# Fitting a minibinder to the helices of FliT

A tryptophan, with its broad, flat indole ring, stands out in the binding site on our target, the flagellar protein FliT from Castellaniella sp. The rest of this mostly helical site mixes leucines and tyrosines with charged side chains. We start from a 91-residue minibinder and make each mutant from the best design so far, called the working design. All structures and effects on binding are computed rather than measured, and they may be mistaken.

Target sequence: MNSPTHASAPSSPIPEARTLLQYQNIALLSGKMLSLARTYQWDDLLGVYGHYAEAVHDLKDLPSTAPANQHQTRRLLHRTLEHDARLRALLNPEIARLGHLLGHDRRKKSLLRQYGAPQPTPLA

Starting binder: MKELKEEEKELIEILEELDKANKSLEEGIKEIEKSIKKNPELYPIGSIFLNILEFLEDENEVIKEILKVRLKEVKEEIKKEKKKKKKKKKK

The binder's first helix presents Glu10, Glu13 and Glu17 to target Arg74. Its second helix lays hydrophobic side chains against that tryptophan, Trp42, and nearby target leucines.

## The patch around target Ile95

The verdict on F49Y with N60V is essentially unchanged predicted binding, so neither mutation is kept. Binder Tyr49 sits against target Trp42, Leu91, Glu94 and Ile95, just as phenylalanine does. Farther along the second helix, Asn60 gives up its hydrogen bond to target Asp84, and the valine only grazes Leu81 and Asp84. That bond appears dispensable here.

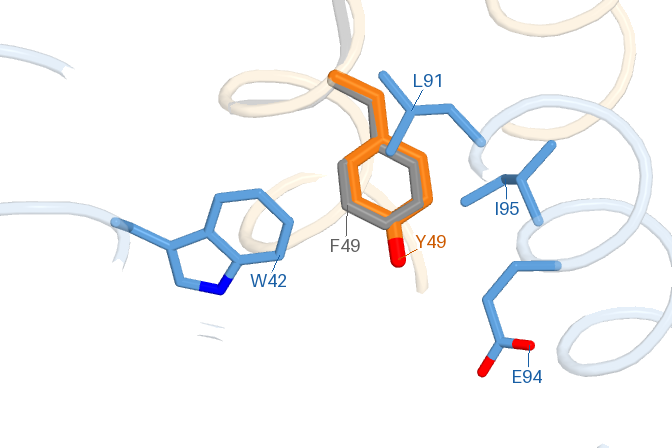
F49Y, with the old side chain in gray, the new one in orange, and target Trp42, Leu91, Glu94 and Ile95 in blue. In every panel, a dashed line is a polar contact in that particular model; the text follows the consensus of the predictions, so the two can differ.

The L42E mutant falls far short of the working design in predicted binding. Leu42, early in the second helix, nestles against target Ile95, Leu98 and Leu102, whereas glutamate contacts only Gly99. A carboxylate is costly to strip of water, and this greasy patch probably offers little in return.

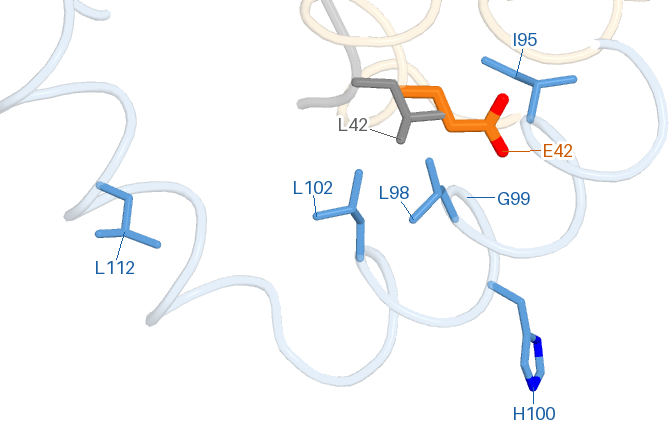
L42E beside target Ile95, Leu98, Gly99 and Leu102.

## The two ends of the site

With E7K, the binder is expected to bind far less readily. Glu7, in the first helix, only brushes target Gln70, and lysine makes fuller contact with it, so the contacts do not explain the loss. One possibility is that a positive charge is unwelcome near target Arg74.

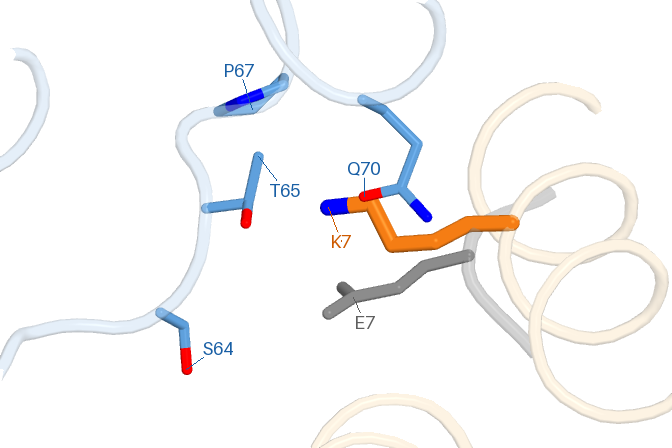
E7K near target Pro67 and Gln70.

Under E3F and L42W together, modelled affinity drops sharply. Binder position 3 scarcely reaches target Pro67 with either side chain. At binder position 42, tryptophan keeps target Leu102 and adds Gly99, but loses Ile95 and Leu98. The pair prevents assigning blame, although shape may matter here as well as hydrophobicity. The starting binder remains the working design.

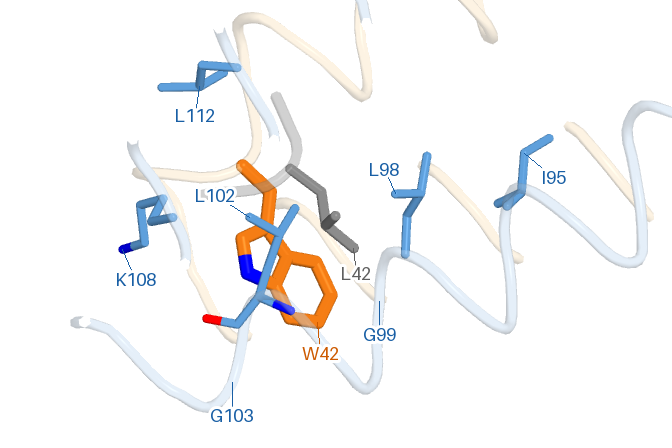
L42W among target Ile95, Leu98, Gly99 and Leu102.

## Target Arg74 and the surroundings of Trp42

Predicted binding after E10D and I48L is improved, and both mutations enter the working design. The shorter Asp10 keeps the salt bridge to target Arg74 while giving up glutamate's packing against it. On the second helix, Leu48 retains isoleucine's contact with target Trp42 and also reaches Leu46. Branching farther from the backbone may help cover that surface, but neither mutation can claim the gain alone.

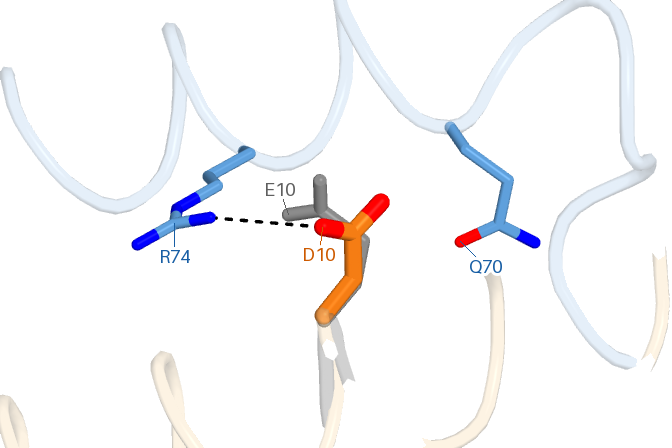
E10D with target Gln70 and Arg74.

For F49Y on its own, the computed verdict is about the same binding, and Phe49 stays. Both rings meet target Trp42, Leu91, Glu94 and Ile95, though in the mutant binder Leu42 loses a contact with target Gly99. The hydroxyl seems tolerated without adding anything.

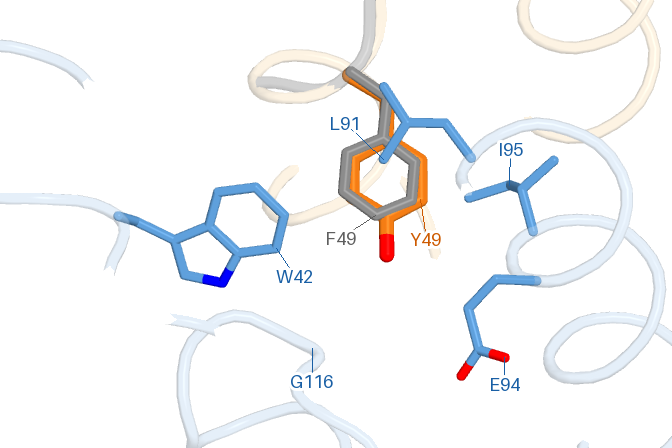
F49Y against target Trp42, Leu91, Glu94 and Ile95.

The L48Y mutant is predicted to bind more weakly than the working design. Tyrosine preserves leucine's contacts with target Trp42 and Leu46 and adds a hydrogen bond to the Trp42 backbone. However, binder Phe55 loses target Met33, Tyr52 and Ala53, so the larger ring may disturb how the helix sits. An extra hydrogen bond does not guarantee a better interface.

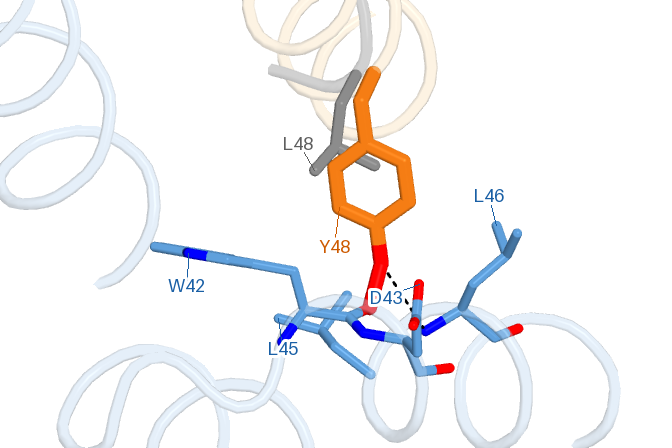
L48Y beside target Trp42, Asp43, Leu45 and Leu46.

Carrying E31A and F49R, the binder is expected to bind less readily. Alanine removes the first helix's hydrogen bond from Glu31 to target Asn92. Arg49 finds a hydrogen bond to the backbone of target Tyr115 and keeps Leu91, but abandons Trp42, Glu94 and Ile95. Lost aromatic packing is a plausible cause, though either mutation could contribute.

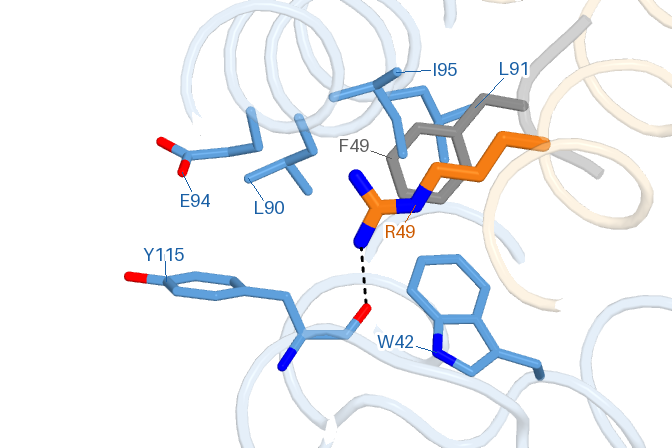
F49R with target Trp42, Leu91, Glu94, Ile95 and Tyr115.

## The middle of the binder's second helix

Under L48I and F55D, modelled affinity hardly moves, and the pair is set aside. The restored Ile48 only skims target Trp42 and Leu46. Binder Phe55 lies against target Met33, Tyr49, Tyr52 and Ala53, of which aspartate keeps only Tyr49. Unless the mutations offset each other, this ring contributes less than its contacts suggest.

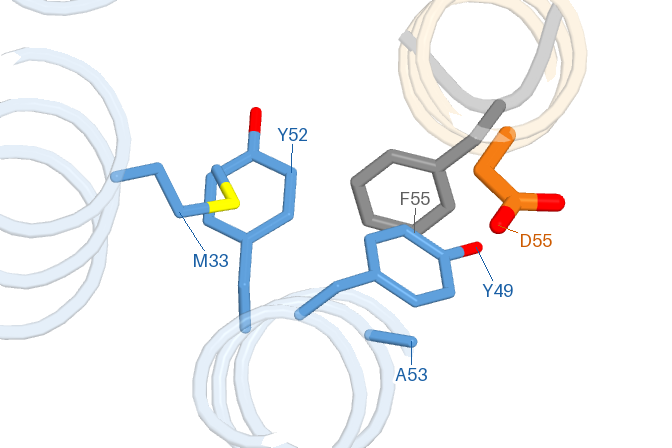
F55D facing target Met33, Tyr49, Tyr52 and Ala53.

Predicted binding after E3D and I52D is greatly reduced. The mutant cannot be placed reliably on the target, so we have only the old contacts to reason from. Binder Glu3 hardly meets target Pro67, while Ile52 is set among target Trp42, Leu45, Leu87 and Leu91. Putting a charge in that hydrophobic cluster is the likelier problem, although it is not tested separately.

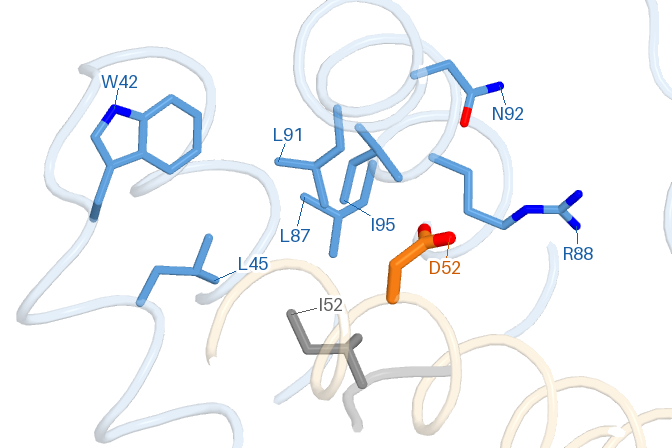
I52D with target Trp42, Leu45, Leu87 and Leu91.

## Along the binder's first helix

The verdict on S24D is no real change in predicted binding, so serine remains. Binder Ser24 rests on target Arg88, whereas aspartate makes only glancing contact and no salt bridge. Nearby opposite charges still need suitable geometry to pair.

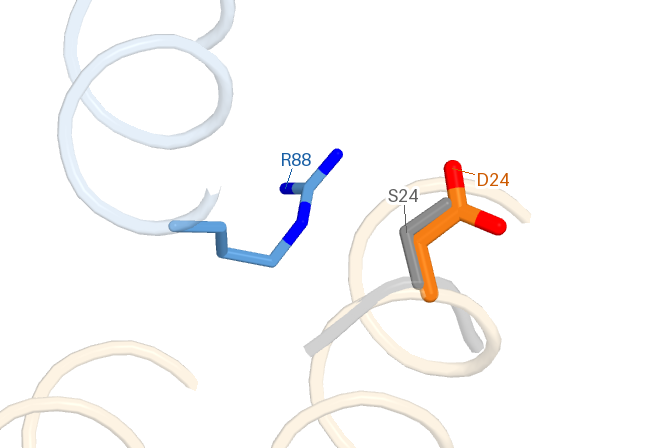
S24D next to target Arg88.

The E7Q mutant parallels the working design in computed binding and is not adopted. Glutamine keeps the contact Glu7 now makes with target Gln70 and adds Pro67. Recalling E7K, albeit on an earlier design, we can infer that this position tolerates losing its negative charge better than gaining a positive one.

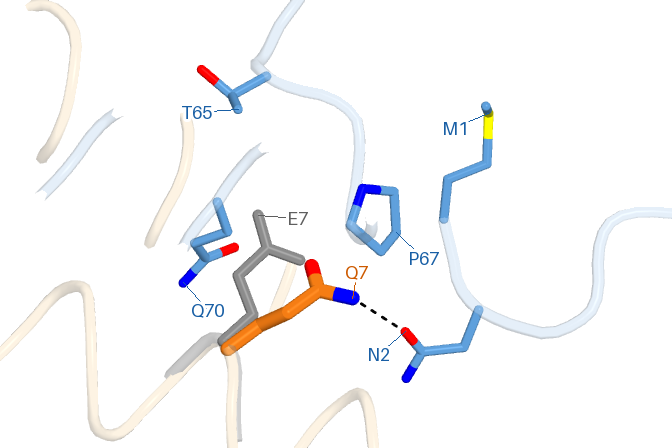
E7Q near target Pro67 and Gln70.

## The surfaces around target Tyr49 and Leu91

With F55G, the binder is predicted to bind more readily, and the mutation joins the working design. The ring's packing against target Met33, Tyr49, Tyr52 and Ala53 gives way to a hydrogen bond from the Gly55 backbone to Tyr49. Binder Glu59 also gains packing and a hydrogen bond with that tyrosine, while Ile52 loses target Trp42 and Asn60 loses its bond to target Asp84. Glycine usually destabilizes a helix, but here it may give the tyrosine room that neither phenylalanine nor aspartate allows.

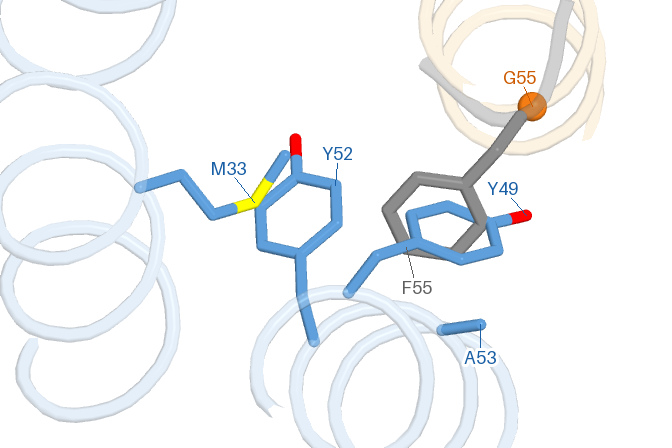
F55G facing target Met33, Tyr49, Tyr52 and Ala53.

Under I32N and I45S, computed affinity stays about level, and neither is retained. Binder Ile32 lightly contacts target Asn92 and Ile95; asparagine instead meets Pro93 and hydrogen-bonds to the Leu91 backbone. Binder Ser45 loses isoleucine's hold on target Trp42 and Leu98. The whole binder shifts, gaining some packing but breaking the salt bridges from Glu13 and Glu17 to target Arg74, so gains and losses may cancel.

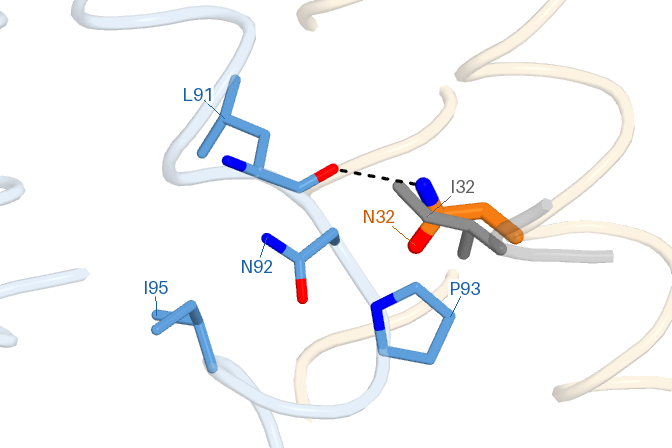
I32N beside target Leu91, Asn92, Pro93 and Ile95.

After L25W and E59L, predicted binding is much weaker. On the first helix, Trp25 keeps leucine's contact with target Arg88 and adds Asp84. Binder Leu59 still lies against target Tyr52, Ala53 and Val56 but cannot make glutamate's hydrogen bonds to Tyr49 and His57. The binder also loses the Gly55 hydrogen bond and the Glu13 and Glu17 salt bridges. These polar losses could explain the result, though either mutation may be responsible.

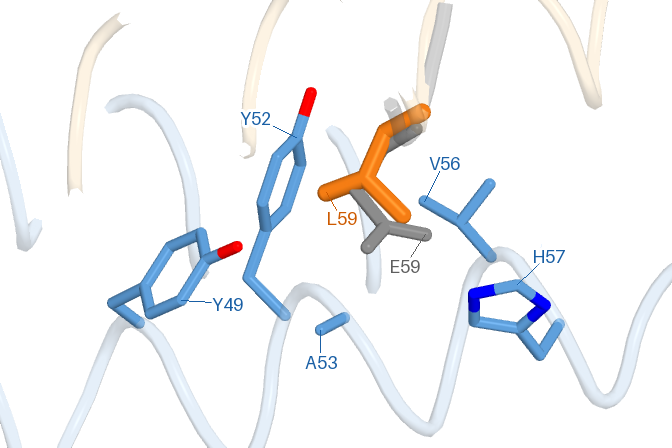
E59L among target Tyr49, Tyr52, Ala53, Val56 and His57.

The verdict on I52V is similar predicted binding, so Ile52 stays. The smaller valine keeps target Leu45 but no longer reaches Leu91. Set beside the mutant containing I52D, this suggests that being nonpolar matters more here than exact size.

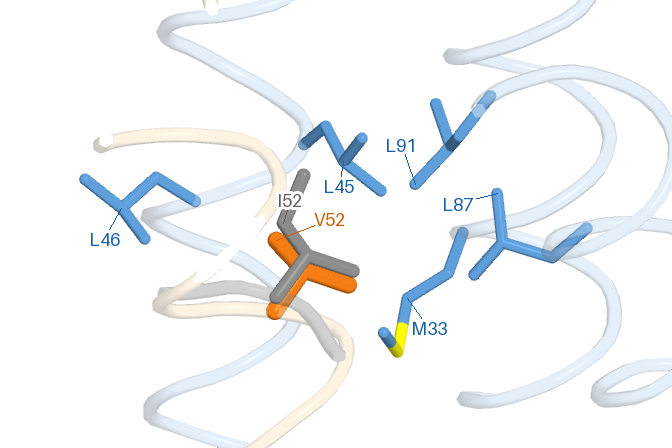
I52V with target Leu45, Leu87 and Leu91.

## The interface as a whole

The best design carries E10D, I48L and F55G. It is predicted to bind better than the starting binder, and its interface is modelled with confidence.

Final binder: MKELKEEEKDLIEILEELDKANKSLEEGIKEIEKSIKKNPELYPIGSLFLNILEGLEDENEVIKEILKVRLKEVKEEIKKEKKKKKKKKKK

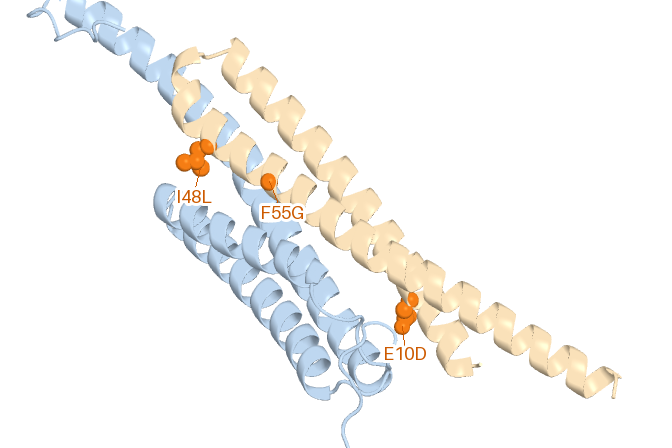
The final complex, with the target in pale blue, the binder in pale orange, and E10D, I48L and F55G marked by orange spheres.

The predictions favor a hydrophobic face on the binder's second helix: leucine at 42 against target Ile95, Leu98 and Leu102, leucine at 48 and phenylalanine or tyrosine at 49 against target Trp42, and isoleucine or valine at 52 against target Leu45. Farther along, they favor glycine at binder position 55 and glutamate at 59, both hydrogen-bonded to target Tyr49. On the first helix, the favored design keeps acidic residues at 10, 13 and 17 around target Arg74.

They disfavor lysine at binder position 7, glutamate at 42 and tyrosine at 48. Less certainly, because the evidence comes from paired mutations, they also argue against aspartate at 52, arginine at 49, tryptophan at 42 and leucine at 59.